Client: My target is chalcone–flavanone isomerase from Phaseolus vulgaris: MATAPTITDVQVEFLHFPAVVTSPATAKTYFLGGAGERGLTIEGKFIKFTAIGVYLEDKAVASLATKWKGKPSEELINTLDFYRDIISGPFEKLIRGSKILQLSGTEYSRKVMENCVAHLKSVGTYGDAEAKGIEEFAEAFKKVNFPPGASVFYRQSPDGILGLSFSEDATIPGEEAVVIENKAVSAAVLETMIGEHAVSPDLKRSLASRLPAVLNGGIIV

My starting design is a 65-residue minibinder: QDYFEGDDEEFLERAIKSAEKPMDEAQARIDNAGKFDHEALDNYYFLEIMRNGIKRLLAKVRAAR

Co-folded model of the target and the binder:
Amino acid sequence: MATAPTITDVQVEFLHFPAVVTSPATAKTYFLGGAGERGLTIEGKFIKFTAIGVYLEDKAVASLATKWKGKPSEELINTLDFYRDIISGPFEKLIRGSKILQLSGTEYSRKVMENCVAHLKSVGTYGDAEAKGIEEFAEAFKKVNFPPGASVFYRQSPDGILGLSFSEDATIPGEEAVVIENKAVSAAVLETMIGEHAVSPDLKRSLASRLPAVLNGGIIV
Amino acid sequence: QDYFEGDDEEFLERAIKSAEKPMDEAQARIDNAGKFDHEALDNYYFLEIMRNGIKRLLAKVRAAR
């Protein structure tokens, strides 16, 4: 049993994250680099509210392997540059945010927007163009509600494009609700999830534990 | 499938109340930081969204009685 394992599906409660997806919007295939859940402990009981899947274009394997092949998971989880290379790598990312608890699109967008703005300000890249991109971001969520199982998809291109789409389930839409052309904004969502000040340790841990097998020659379907 | 299967009105009420102190603490950190506090900001809005979501669920449970 010396061969590297394949990338596997992830299940978070009733939410299923396939190991491989194809987007009808781009015709690209992505593999599940990592998944994380978010919840709250209430009176000793952990209540899960949302789950995030970070899908990477298959090109990510060759790109990340150059520097990170052969590194153990324990080293990767503690290495900021590993996550920076994922965020800034020359490959597409497709981030799925799925809801267990019914959520308001307006409320959800405010959280994401505030985190993104705070990040952009902290690194000195928040100007008029970025503010306009964030406004377009917020407007896209205005008419959206997230019943249980519903998803938002963030497509980050290496060319500085952020595509947003919404689904009442896990289905990736063929059309994006909005396309925002701004390099700093395009990376901001993923930066808030896995960057230096990110508050999603499950997701970061998942990426560090799953990627070594893929980089060491694991099979991606 | 309802993830909150078996949850009752009393549990949902306690869940809403249990968010109050952590939200106040996050707000205080936001108000007092000379610099932006990423963790507090994220905690505040996460708690706000979840509390409001639980409130909507509680209203549905009450309406079904």

Where does it sit?

Consultant: Its second helix lies across the target's hydrophobic L40, F49 and L103 and a charged helical face bearing E107, R110, K111 and E114. Its opening loop and first helix reach the area around target I42 and I47. All structures and outcomes here are computed rather than measured, so real binding may differ.

Client: What does the binder substitution F46S do?

Consultant: Binder F46, in the second helix, rests against target R38, G39 and K111. With serine, predicted affinity is higher, and this mutant becomes the template. S46 meets target L40 and F49 instead, suggesting that a smaller side chain lets the helix settle against the strands.

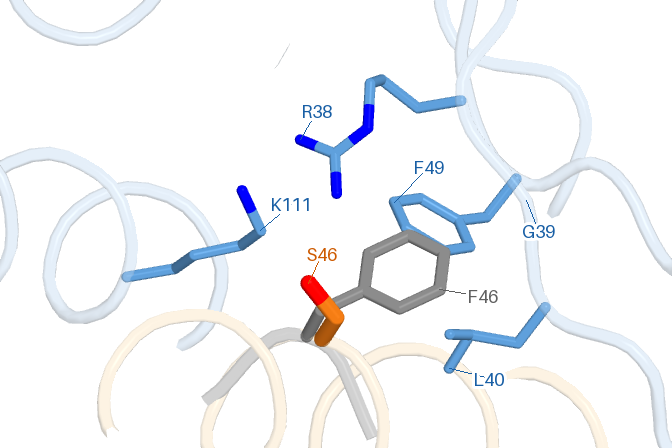
F46S beside target R38, L40, F49 and K111, with the old side chain gray, the new one orange and target residues blue. These views use one predicted model apiece and draw its polar contacts as dashes; the discussion ignores those that don't recur across predictions.

Client: And M50I, a turn further along?

Consultant: The methionine touches target L40, I42, I47 and F49. The swap is predicted to be harmless, with no gain, so the template stays. Isoleucine reaches the same residues, and this greasy patch seems to accept either shape.

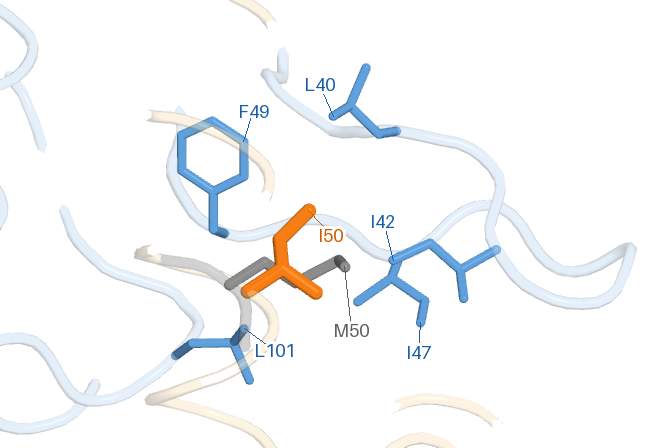
M50I among target L40, I42, I47, F49 and L101.

Client: What about Y3L in the opening loop?

Consultant: The tyrosine leans on target I100. Predicted affinity is about the same, and Y3 stays. Leucine only grazes target K45, I47 and L101, but binder Q1 picks up target F14 and P148, which may compensate.

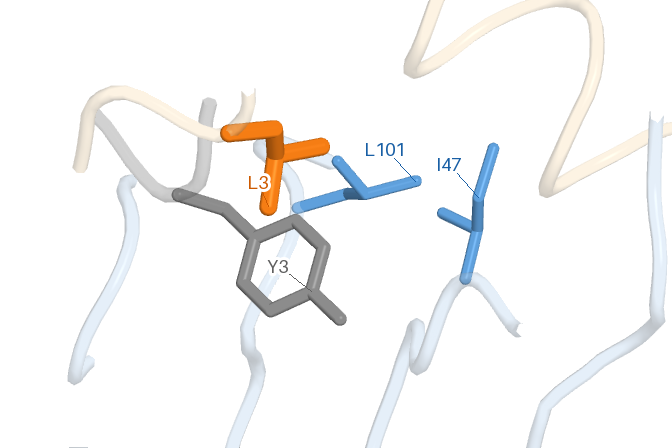
Y3L near target I47 and L101, with the old binder laid onto the new pose.

Client: How does Y3H+I54L+L57R fare?

Consultant: Binder Y3 touches target I100. In the second helix, I54 skims target I47 and L101, while binder L57 has no lasting contact. The combination is predicted to be neutral and is not kept. Histidine meets target F14, leucine meets target L101 and arginine finds no steady partner, so contacts seem merely to be traded.

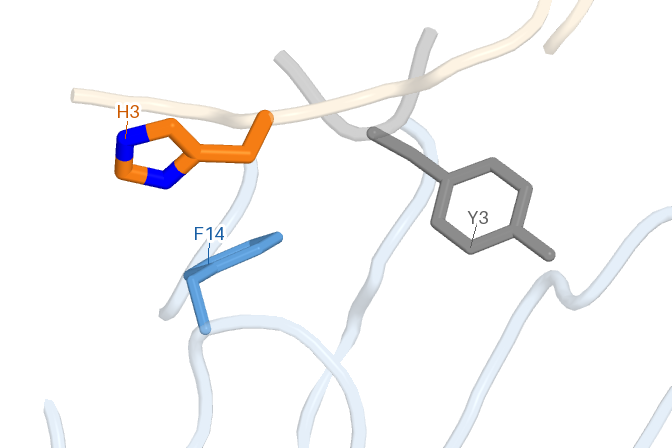
Y3H beside target F14, with the old binder superimposed on the new pose.

Client: What happens with R56Y?

Consultant: This second-helix arginine lies against target Q102 and forms a salt bridge with target E107. Predicted affinity hardly moves, leaving the template as it is. Tyrosine touches target Q102 and L103 and hydrogen-bonds to E107, perhaps offsetting the lost charge pair.

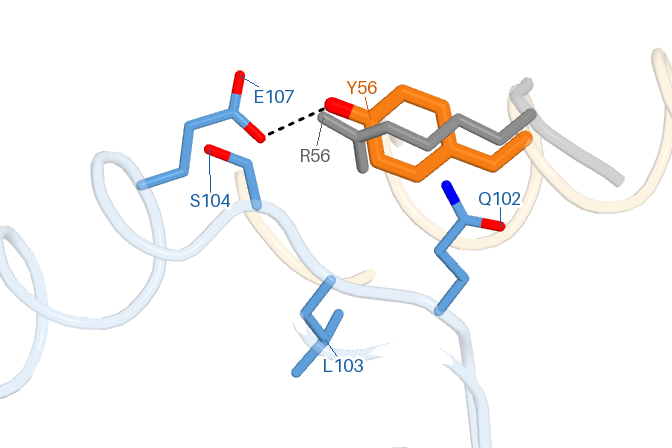
R56Y with target Q102, L103, S104 and E107.

Client: And H38E+S46D+I49Q, all in the second helix?

Consultant: Binder H38 touches target A118 and H197, and binder S46 touches target L40 and F49. Binder I49 nestles among target F49, L103, E107, Y108 and K111. Predicted affinity is far lower, and the mutant is dropped. It has no reliable placement, so its contacts cannot be read. Burying charged or polar groups against a hydrophobic surface is a plausible cost, but no single substitution can be blamed.

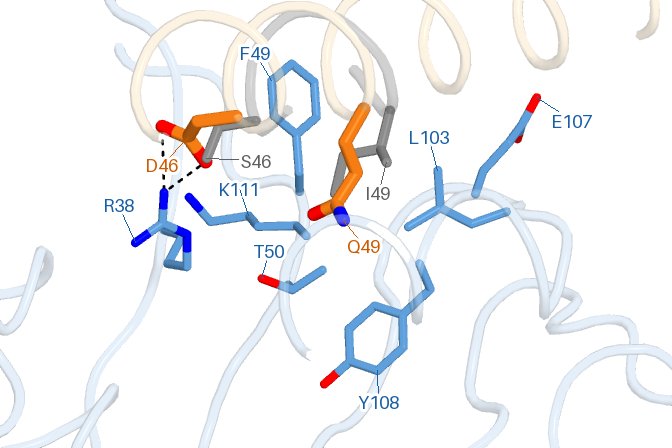
I49Q and S46D with target R38, F49, L103, E107, Y108 and K111.

Client: What about D7F+F36P+M50I?

Consultant: In the binder's loops, D7 has no stable partner, and F36 touches target A118 and K121. Binder M50 covers the patch around target L40 and F49. Together these are predicted to be helpful, giving the new template. F7 lies against target K45 and I47, proline retains target A118, and isoleucine adds target L101. Since M50I alone is neutral, the loop substitutions probably matter, through added hydrophobic contact or a stiffer backbone, though their effects cannot be separated.

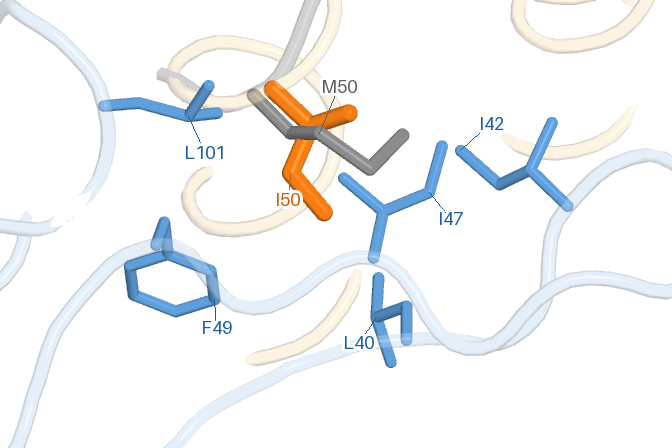
M50I against target L40, I42, I47, F49 and L101.

Client: What does G53N do?

Consultant: This second-helix glycine just brushes target L101 and Q102. Asparagine is predicted to be harmful, so glycine stays. N53 touches target L101 and hydrogen-bonds to the backbone of target Q102, but binder Y3 loses target E13 and K48. The added bulk may displace the opening loop, costing more than the new bond returns.

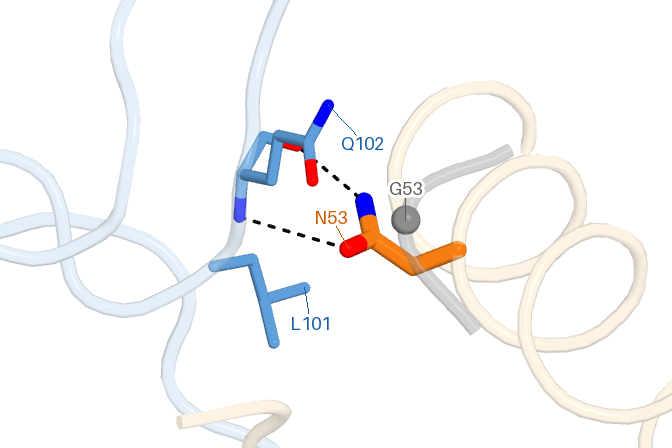
G53N beside target L101 and Q102.

Client: How about H38Y?

Consultant: The histidine sits against target A118 and H197. Predicted affinity is essentially unchanged, as is the template. Tyrosine keeps both contacts and hydrogen-bonds to target S122 and the A118 backbone. Binder D42 loses its bond to target N115, however, possibly cancelling the gain.

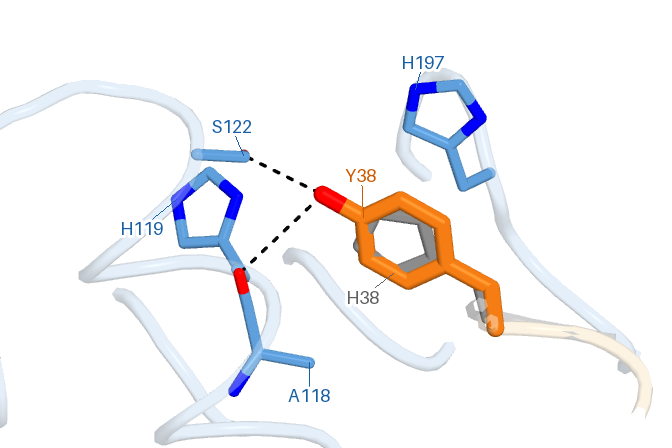
H38Y with target A118, H119, S122 and H197.

Client: And I50L?

Consultant: The isoleucine contacts target L40, I42, I47, F49 and L101. Leucine is predicted to be harmless but is not adopted. It keeps all but L101, again suggesting that hydrophobic character matters more here than branching.

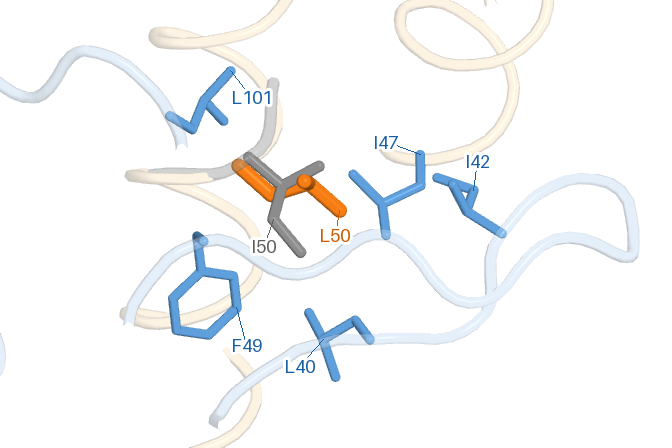
I50L among target L40, I42, I47, F49 and L101.

Client: What about L41I?

Consultant: This second-helix leucine makes only glancing contact with target E114, N115 and A118. Predicted affinity is slightly higher, and the mutant becomes the template. Isoleucine rests more firmly on target E114, perhaps because branching nearer the backbone suits the gap.

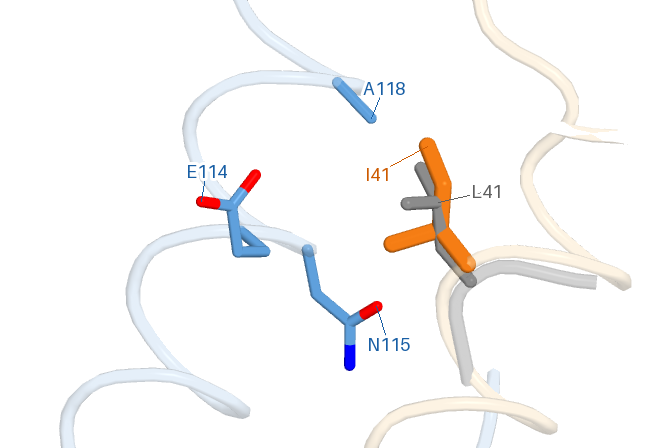
L41I facing target E114, N115 and A118.

Client: How does Y3N+F7M+R56K compare?

Consultant: Binder Y3 now touches target E13, K48 and I100 and hydrogen-bonds to the target backbone at F46 and K48. Binder F7 covers target K45 and I47, while binder R56 engages target Q102 and E107. Predicted affinity is similar, so the template stands. Asparagine keeps the K48 bond, methionine covers the same pair and lysine preserves the E107 salt bridge. New bonds from the loop's backbone to target K45 may make up for what is lost.

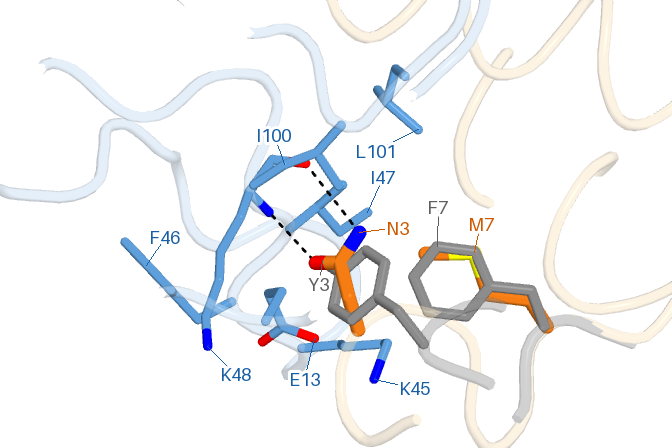
Y3N and F7M near target E13, K45, F46, I47, K48 and I100.

Client: And F7W+F11D+H38Y?

Consultant: Binder F7 and first-helix F11 share target K45 and I47, with F11 also reaching target E43. Binder H38 meets target A118 and H197. This set is predicted to be very harmful and is discarded. Tryptophan keeps its predecessor's partners, and tyrosine adds target H119 and S122. Aspartate forms a salt bridge with target K45 but gives up the ring's packing, and binder R14 ends up near that same positive lysine. H38Y is neutral on an earlier template, so losing F11 is a likely cause, although W7 may contribute.

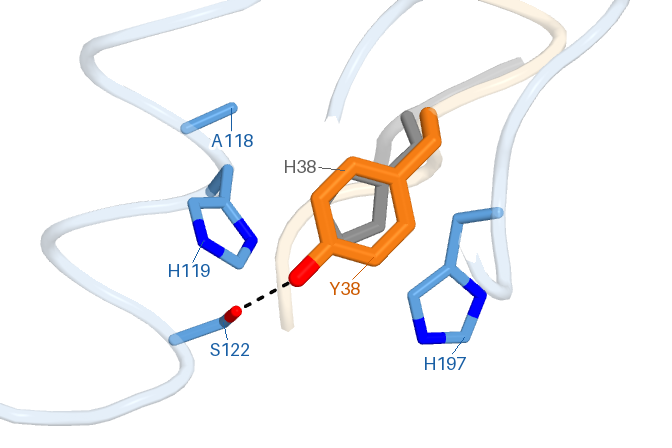
H38Y beside target A118, H119, S122 and H197.

Client: What about R14E+P36V+I41L?

Consultant: Binder R14, in the first helix, forms a salt bridge with target E43. Binder P36 and I41 touch target A118 and E114, respectively. Predicted affinity is lower, and the template is retained. Valine and leucine keep those partners, while glutamate puts a negative charge beside target E43. Repulsion probably hurts, but removing proline and reversing L41I may also count.

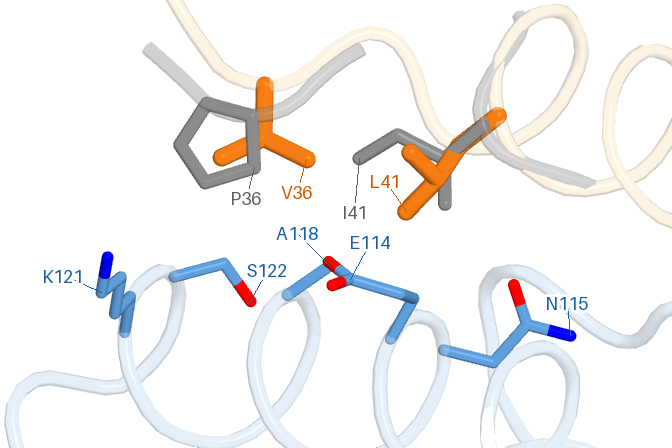
I41L and P36V near target E114, N115, A118 and K121.

Client: Which design comes out best overall?

Consultant: The one carrying D7F+F36P+L41I+F46S+M50I. Its predicted affinity is far higher than the starting design's, and its interface is confidently modelled. Its sequence is: QDYFEGFDEEFLERAIKSAEKPMDEAQARIDNAGKPDHEAIDNYYSLEIIRNGIKRLLAKVRAAR

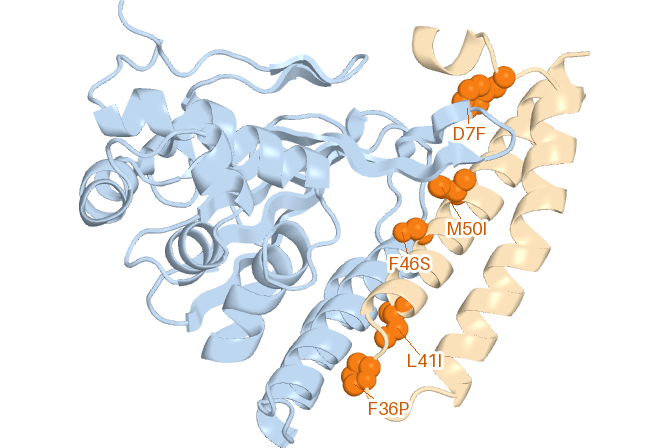
The final complex, with the target pale blue, the binder pale orange and side chains that differ from the start as orange spheres.

Client: So what does this target want from a binder?

Consultant: The predictions favor a hydrophobic center, with binder I49 and a nonpolar residue at 50 covering target L40, I42, F49 and L103, flanked by small binder residues, serine at 46 and glycine at 53. They favor phenylalanine or methionine at binder position 7 and phenylalanine at 11 over target K45 and I47. Isoleucine has a slight edge at binder position 41, while proline at 36 is supported only in combination.

Around this center, charges are complementary: binder R14 pairs with target E43, and binder R56 with target E107. Binder D42 pairs with target R38 and K111, binder E48 pairs with target R110, and binder Y45 lies along the target helix, though no mutant tests these three. Binder positions 3, 38 and 56 tolerate some variety.

The predictions argue against bulk at binder positions 46 and 53. From combined substitutions only, they also caution against acidic residues at 11, 14, 38 and 46, and a polar one at 49.